User: The target is an RNA polymerase sigma-70 region 4 domain-containing protein, possibly just one domain of it, and the binder is a 92-residue minibinder.

Target sequence: MFEINMTINEQLRNARDLKPFIDSLEVELVQVREQFKSQPALLAPQETEILTAIREITARRQYMADLINQLPDKAQRDLLTAQYIEGIKTKNLADALCLNNRELQNIHRKAIRNLEQLKQLECS

Starting binder: MSEEIKKIKEEALEIVKELIKKGEPYGIVEDENGIYPSFRPPPFKDENGNIVVMYPVVLRDEDDNLYIYIYLRIINEDGEPISVLFPVKIKE

A model of the two together, with the target as the first chain:
């Protein structure tokens, strides 16, 4: 269960920021496995905790990816996926999508508005 | 729940600040943007009996600002976890 009172923008930024967080946990997992490779009783609880966190964070990101994929507009789906799921940095986003900054801002605004509408329908 | 979560965030932040003062980084992540220490303090119990598991990670944003991102896994007595992620800016 995720924090209930987040705006769509907060949820999207959260999903984006969780991507490098997964990378951090995967590095920690390798380090814990190496540190305790001769001590399975000490390894098991730490390994389980890290894998549980990775699973939960992945599920949170997948929820947002699935919500984005419900948008009927392909340009809106592609923008939000690139920006928040793939984590393409804002400065590189226009070039990655072959858009100018005006087009990008317009698509982003409409995409956020439409996601908010989808979330409201899901709650009702 | 929002007030309860706010108090849990504040308690977690104080614990992480104390660990930073002690200089006890727990792990390291490296990506194209740099090297980031990670630490994993022990879980704590809040005033309502929730078990709070913390995963603080130092990350760099698009403007090279350093933040501590704290991922919380909050487990109430009924066992259903709530997950919270929030940043705290390290530098001005």
């Amino acid at each position: 269960m995720f924090e209930i009172n987040m705006t769509i923008n907060e949820q999207l930024r959260n999903a984006r920021d969780l991507k490098p967080f997964i990378d951090s946990l995967e590095v920690e997992l390798v380090q814990v496995r190496e540190q305790f490779k001769s001590q399975p009783a000490l390894l098991a609880p730490q390994e389980t905790e890290i894998l549980t966190a990775i699973r939960e964070i992945t599920a949170r990101r997948q929820y947002m990816a699935d919500l984005i994929n419900q948008l009927p507009d392909k340009a809106q789906r592609d923008l939000l996926t690139a920006q928040y799921i793939e984590g393409i940095k804002t400065k590189n986003l226009a070039d990655a999508l072959c858009l100018n900054n005006r087009e990008l801002q317009n698509i982003h605004r409409k995409a956020i508005r439409n996601l908010e509408q989808l979330k409201q329908l899901e709650c009702s | 729940m929002s007030e309860e979560i706010k108090k849990i965030k504040e308690e977690a932040l104080e614990i992480v600040k104390e660990l930073i003062k002690k200089g006890e980084p727990y792990g390291i992540v490296e990506d194209e943007n740099g090297i980031y220490p990670s630490f994993r303090p022990p879980p704590f119990k809040d005033e309502n009996g929730n078990i709070v598991v913390m995963y603080p990670v130092v990350l760099r944003d698009e403007d090279d600002n350093l933040y501590i991102y704290i991922y919380l896994r909050i487990i109430n007595e009924d066992g259903e976890p709530i997950s919270v992620l929030f940043p705290v800016k390290i530098k001005e």

What is the site like?

Reply: It is mostly helical. Hydrophobic target residues, including L18, F21, L25, I50, A53 and I57, lie among polar and acidic ones such as D17, S24, E28, E49 and E56. All structures and outcomes here are computed predictions, so real binding may differ.

User: What happens in the first round, with binder mutations R40->A in a loop, Y71->W in strand 5 and S83->E in strand 6?

Reply: The variant ranks lower. It removes a positive charge, enlarges an aromatic ring and adds an acid. Neither it nor the starting binder can be placed reliably on the target, so contacts offer no explanation. The start remains the parent sequence, the best design so far, on which the next round builds.

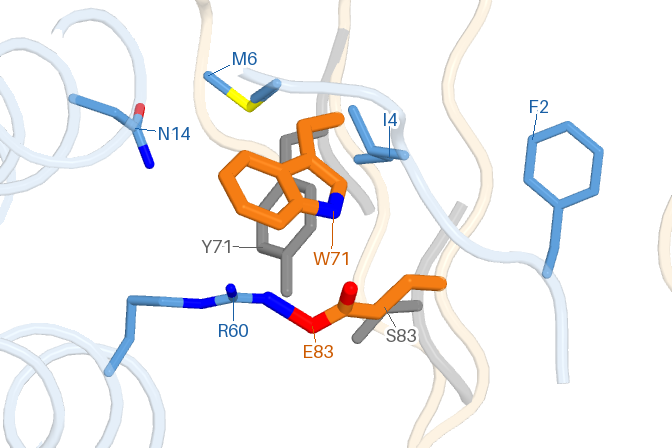
Y71->W and S83->E near target F2, I4, M6, N14 and R60, with the old binder overlaid on the new pose, old side chains gray, new ones orange and target residues blue. The close-ups each come from a single predicted structure, whose polar contacts are dashed; only those that persist from model to model count as bonds in the text.

User: What about I28->V, L59->F and Y71->F, in strands 1, 4 and 5?

Reply: This combination also ranks lower and is dropped. It shortens one hydrophobic side chain, enlarges another and removes a hydroxyl, but the binder's placement stays too uncertain to interpret.

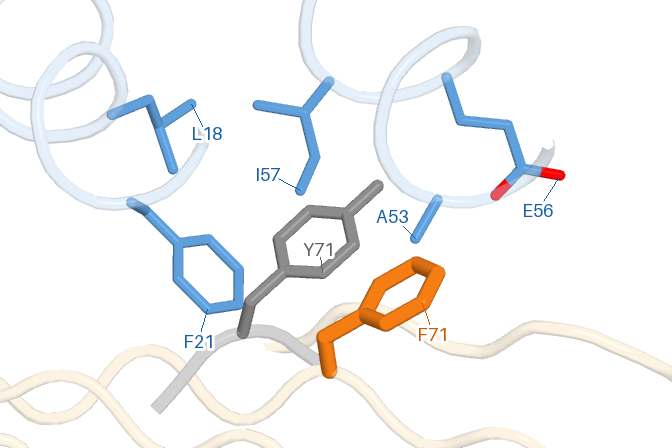
Y71->F beside target L18, F21, A53, E56 and I57.

User: And Y71->F with R73->V, also in strand 5, and S83->A?

Reply: Together they are predicted to diminish binding, so the parent sequence stays. Each removes a polar group, and again there is no dependable pose to show why that matters.

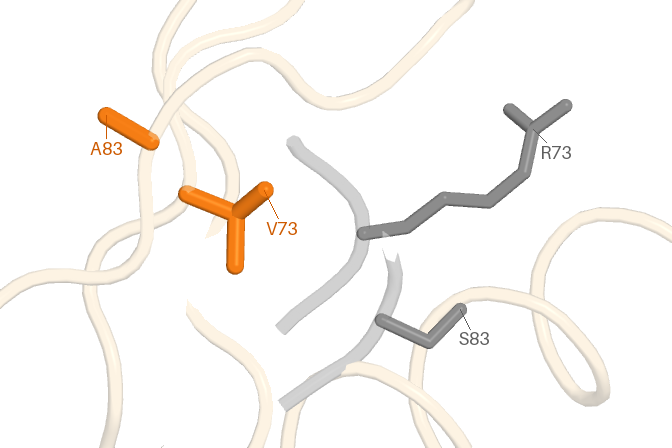
S83->A and R73->V, with the old binder overlaid on the new pose.

User: What does the loop mutation E32->D do alone?

Reply: It leaves the ranking about the same and is not kept. The side chain retains its charge with one carbon fewer, and the pose remains unresolved.

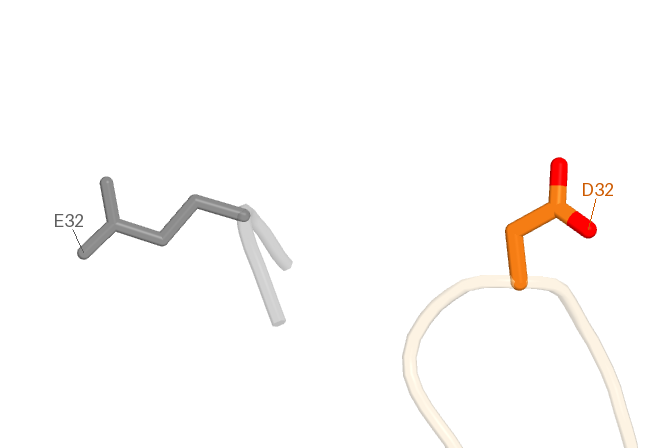
E32->D, with the old binder superimposed on the new pose.

User: How does Y55->F in strand 4 fare?

Reply: It is predicted to boost binding, and this variant becomes the parent sequence. The binder now has a well-defined pose, with its F55 against target F21, L25, E49, I50 and A53. Only a hydroxyl is removed, which suggests that this largely hydrophobic patch prefers a ring with no polar group to bury.

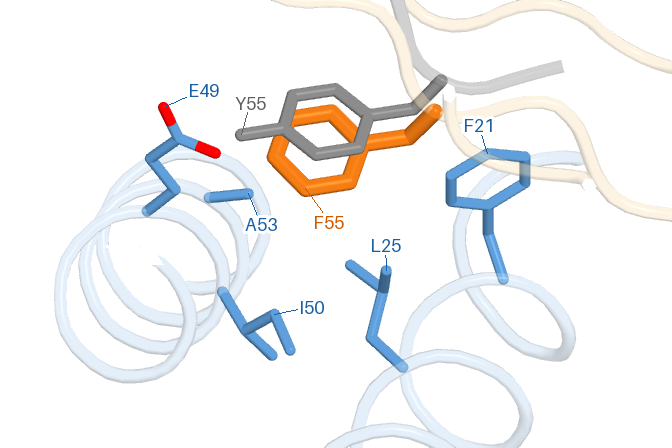
Y55->F among target F21, L25, E49, I50 and A53.

User: What follows from I28->V, F55->Y and L59->H?

Reply: The variant is predicted to bind more weakly and is discarded. In the parent sequence, binder I28 touches target Q35, binder L59 touches target P20, and F55 occupies its patch. With the mutations, the pose becomes uncertain again. The restored hydroxyl is a plausible cause, though this round does not isolate it.

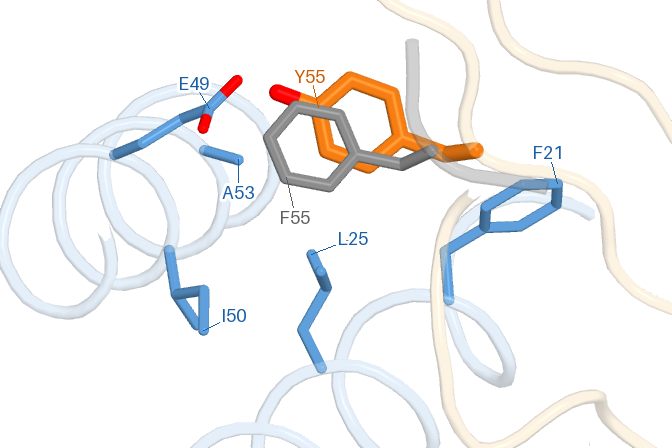
F55->Y with target F21, L25, E49, I50 and A53.

User: What about V57->I in strand 4?

Reply: It is predicted to be tolerated, with no clear gain, so valine stays. Valine contacts target F21 and S24, while the larger isoleucine keeps only F21. The pose shifts: binder Y69 gains a hydrogen bond to target N14 and binder Y71 meets target E56, but binder I28 and I35 leave target Q35, F36 and L42. These changes may offset one another.

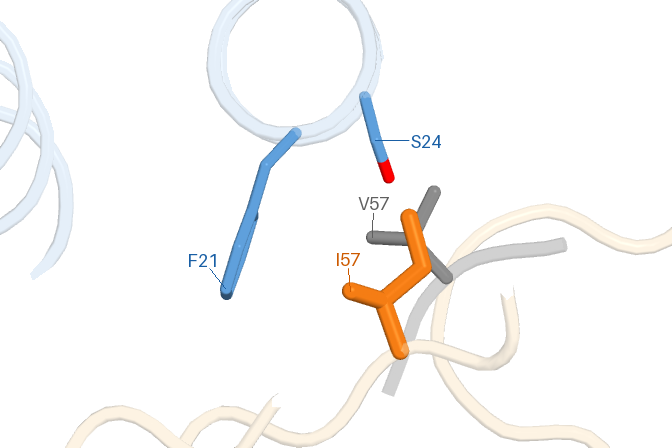
V57->I next to target F21 and S24.

User: How about Y36->P in strand 2, together with R40->Q and R73->K?

Reply: This set ranks far lower and is dropped. Beforehand, binder R40 forms salt bridges with target E28 and E49, binder R73 touches target T52 and pairs with E56, and binder Y36 grazes target Q46. Afterward, no reliable pose remains. Glutamine lacks the charge, lysine has less reach than arginine, and proline can disrupt a strand, so any of them could contribute.

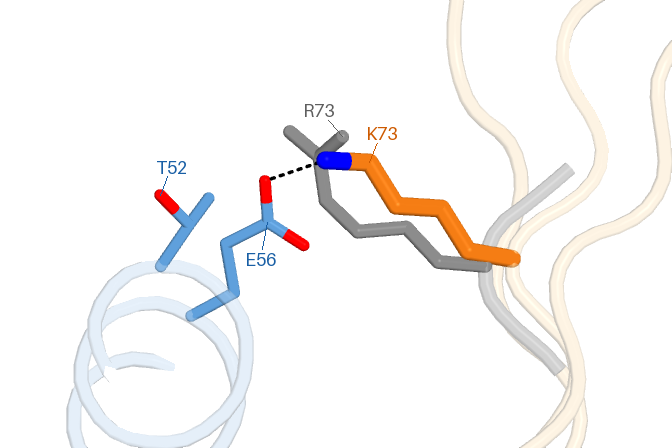
R73->K beside target T52 and E56.

User: And F55->N with E62->Q in a loop and Y69->Q in strand 5?

Reply: They are predicted to be very damaging, and none is kept. In the parent sequence, F55 fills its hydrophobic patch, Y69 rests against target D17 and F21, and E62 brushes target K89 and T90. The variant has no settled placement. Replacing both rings around target F21 with amides probably costs nonpolar packing, but the effects cannot be separated.

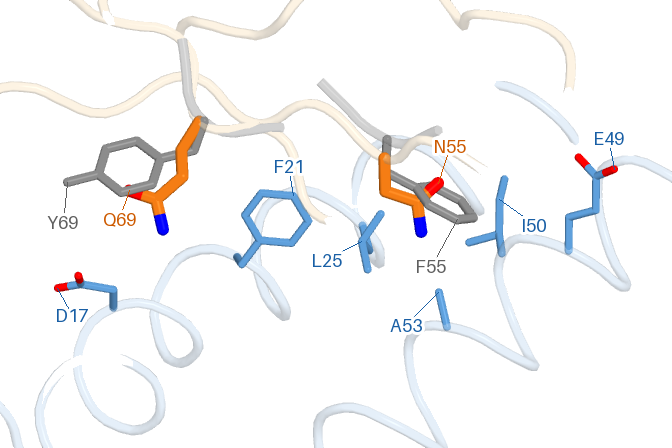
F55->N and Y69->Q overlaid on the earlier pose, near target D17, F21, L25, E49, I50 and A53.

User: What comes of G27->N in strand 1, E32->D and P56->A in strand 4?

Reply: This variant is predicted to bind far more tightly and becomes the parent sequence. None of the old residues contacts the target consistently. Now binder N27 hydrogen-bonds to target Q31 and binder A56 just reaches target F21, while D32 still has no stable partner.

The pose also shifts, bringing binder Y26 onto target E28 and binder V29 onto target S24 and V27, as binder I28 and I35 lose their contacts with target Q35, F36 and L42. The new amide may help, as may freeing a strand of proline. E32->D alone makes little difference in the starting binder, but the credit here belongs to the set.

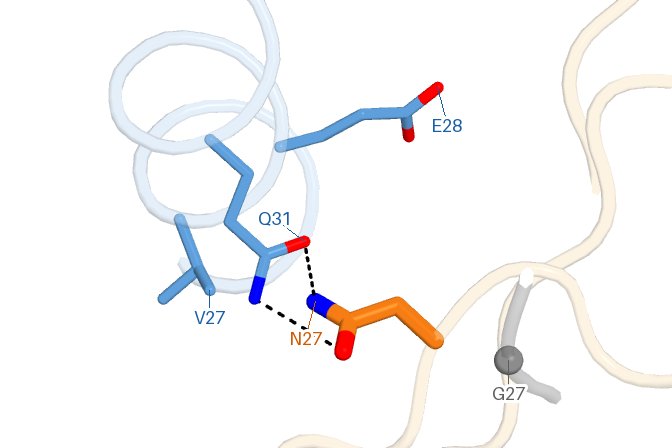
G27->N near target V27, E28 and Q31, with the old binder overlaid on the new pose.

User: What does F55->Y do by itself in this background?

Reply: It is predicted to diminish binding, so phenylalanine stays. Both rings contact target F21, L25 and E28, but tyrosine gives up target E49, I50 and A53 while hydrogen-bonding to S24 and E28. The hydroxyl seems to draw the ring toward polar partners, and the new bonds apparently do not repay the lost packing.

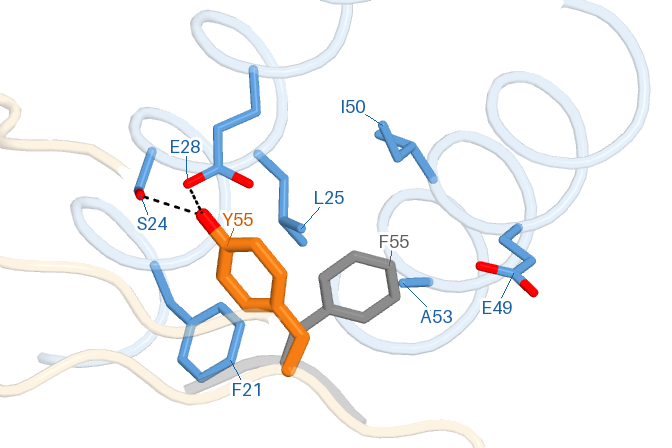
F55->Y among target F21, S24, L25, E28, E49, I50 and A53.

User: And L59->R in strand 4?

Reply: The design ranks far lower and is set aside. Leucine lies against target D17, whereas arginine touches target P20 and makes no salt bridge with D17. Binder S83 gains target F2, but binder Y36, R40 and V53 lose contacts with target P20, Q46 and E49, respectively. A long, charged side chain here may unsettle the wider interface, even with an acid nearby.

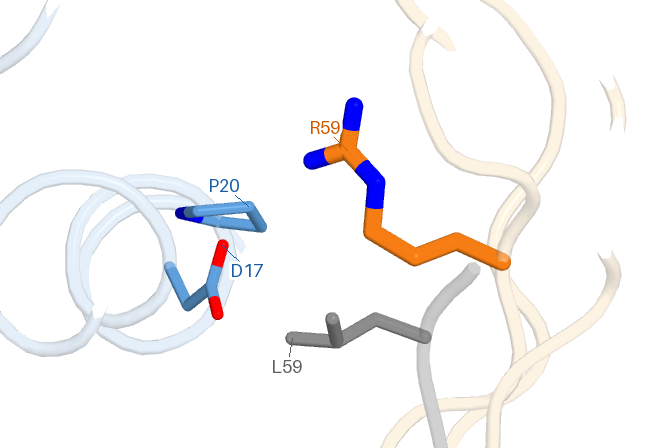
L59->R beside target D17 and P20.

User: How does Y69->M in strand 5 compare?

Reply: Predicted binding is about unchanged, and the parent sequence stands. Methionine keeps tyrosine's packing against target L18 and F21 but loses its contacts with N14 and D17, hydrogen bonds included. Among other adjustments, binder Y67 picks up a hydrogen bond to target D17 and binder L85 leaves target F21. Preserved hydrophobic cover and the substitute bond may explain the tolerance.

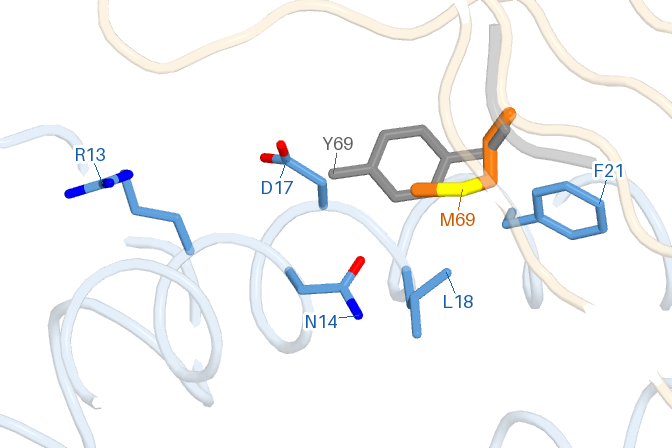
Y69->M near target R13, N14, D17, L18 and F21.

User: What about S83->K in strand 6?

Reply: The variant is predicted to bind more weakly, so serine stays. Both residues make a backbone hydrogen bond with target M1. Lysine replaces serine's hydrogen bond to target E56 with packing and a salt bridge, and binder L59 gains target P20, yet binder Y71 loses its own hydrogen bond to E56. The charge pair may displace a more useful arrangement of hydroxyls.

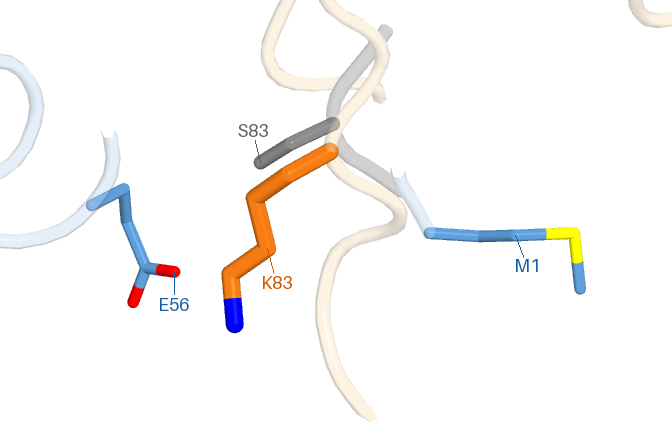
S83->K with target M1 and E56.

User: What is the effect of R40->P in its loop?

Reply: It is predicted to be damaging and is not kept. Arginine offers a salt bridge to target E28 and a hydrogen bond to Q46, while proline merely touches E28. Binder Y26, N27 and V29 also lose contacts with target E28, Q31 and S24. Gains elsewhere, including a salt bridge from binder R73 to target E49, apparently fall short, suggesting that R40 helps hold strand 1 against the target.

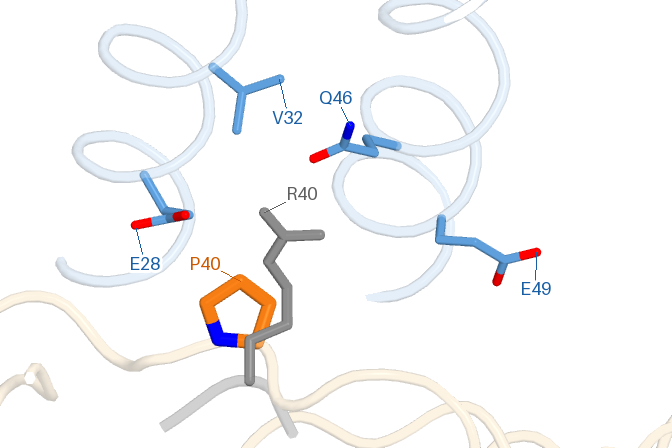
R40->P near target E28, V32, Q46 and E49.

User: And S38->G in strand 2?

Reply: This mutation is predicted to be advantageous and joins the parent sequence. Serine only skims target S24 and E28, and glycine skims just S24. The larger change is at binder N27, which trades its bond with target Q31 for hydrogen bonds to the backbone and side chain of target S24, plus contact with target V27. Removing a side chain may make room for that fit.

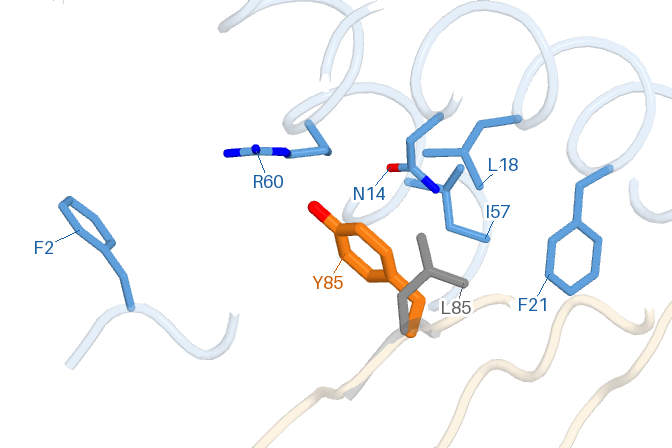
L85->Y near target F2, N14, L18, F21, I57 and R60.

User: Before building on that, how does L85->Y in strand 6 fare in the parent sequence that still has S38?

Reply: It ranks far lower and is dropped. Leucine nestles against target F2, L18, F21 and I57, while tyrosine retains only L18. Binder Y69 also loses its hydrogen bond to target N14, and binder Y71 its packing against target E56. The larger, polar-tipped ring probably fits poorly. The design with L85 and G38 goes forward.

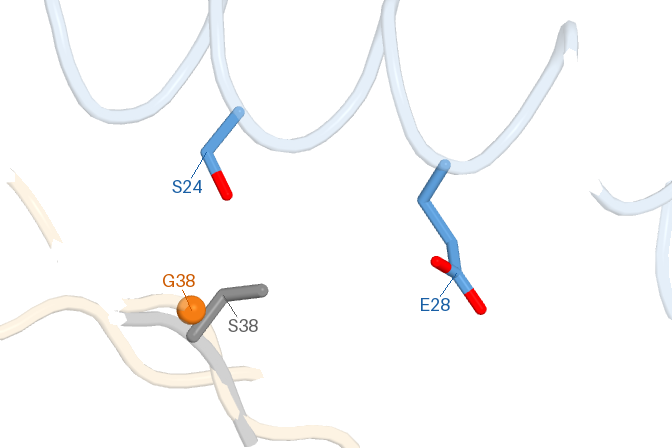
S38->G beside target S24 and E28.

User: What does V29->I in strand 1 do?

Reply: It ranks about level, and valine stays. Either side chain lies against target D23, S24 and V27, so the extra carbon finds no new partner. Binder E62 gains packing against target T90, with no evident benefit.

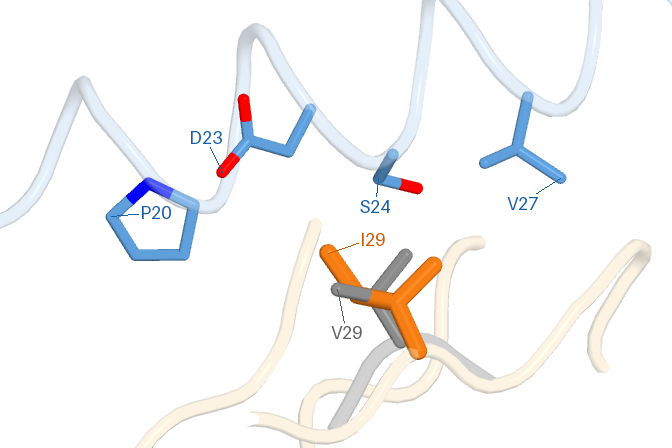
V29->I near target P20, D23, S24 and V27.

User: How about V53->R in strand 4?

Reply: It is predicted to be neutral and is not carried forward. Like valine, arginine rests against target E49 without forming a salt bridge. Binder R40 does gain one with E49, but that brings no clear advantage.

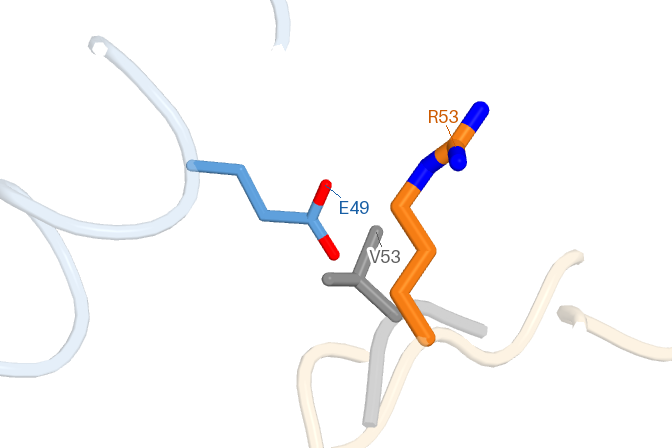
V53->R beside target E49.

User: Which design is best overall?

Reply: The one carrying G27->N, E32->D, S38->G, Y55->F and P56->A. It ranks far higher than the start and has a confidently predicted interface.

Final binder: MSEEIKKIKEEALEIVKELIKKGEPYNIVEDDNGIYPGFRPPPFKDENGNIVVMFAVVLRDEDDNLYIYIYLRIINEDGEPISVLFPVKIKE

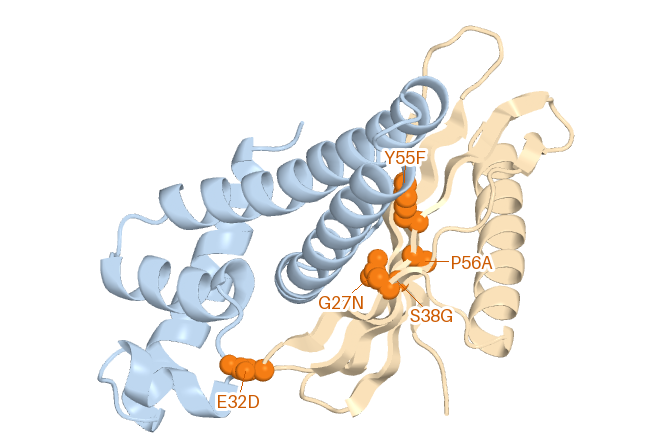
The final complex, with the target pale blue, the binder pale orange and side chains that differ from the start as orange spheres.

User: What does this target want from a binder?

Reply: The predictions favor hydrophobic cover around target F21, supplied by binder F55, V57, Y69, Y71 and L85. Binder position 55 does best with phenylalanine, and position 85 prefers leucine to tyrosine. There is more latitude at 69, which accepts methionine, at 29 and 57, which accept isoleucine, and at 53, which accepts arginine.

Around that core, they favor well-placed polar groups: binder R40 for target E28 and Q46, the hydroxyls of binder Y71 and S83 for target E56, and binder N27 for target S24, accompanied by glycine at 38.

They disfavor tyrosine at binder positions 55 and 85, proline at 40, arginine at 59 and lysine at 83. Although the site has many acids, added positive charge brings no predicted gain in these rounds, and a new hydrogen bond or salt bridge can cost more in displaced contacts than it returns.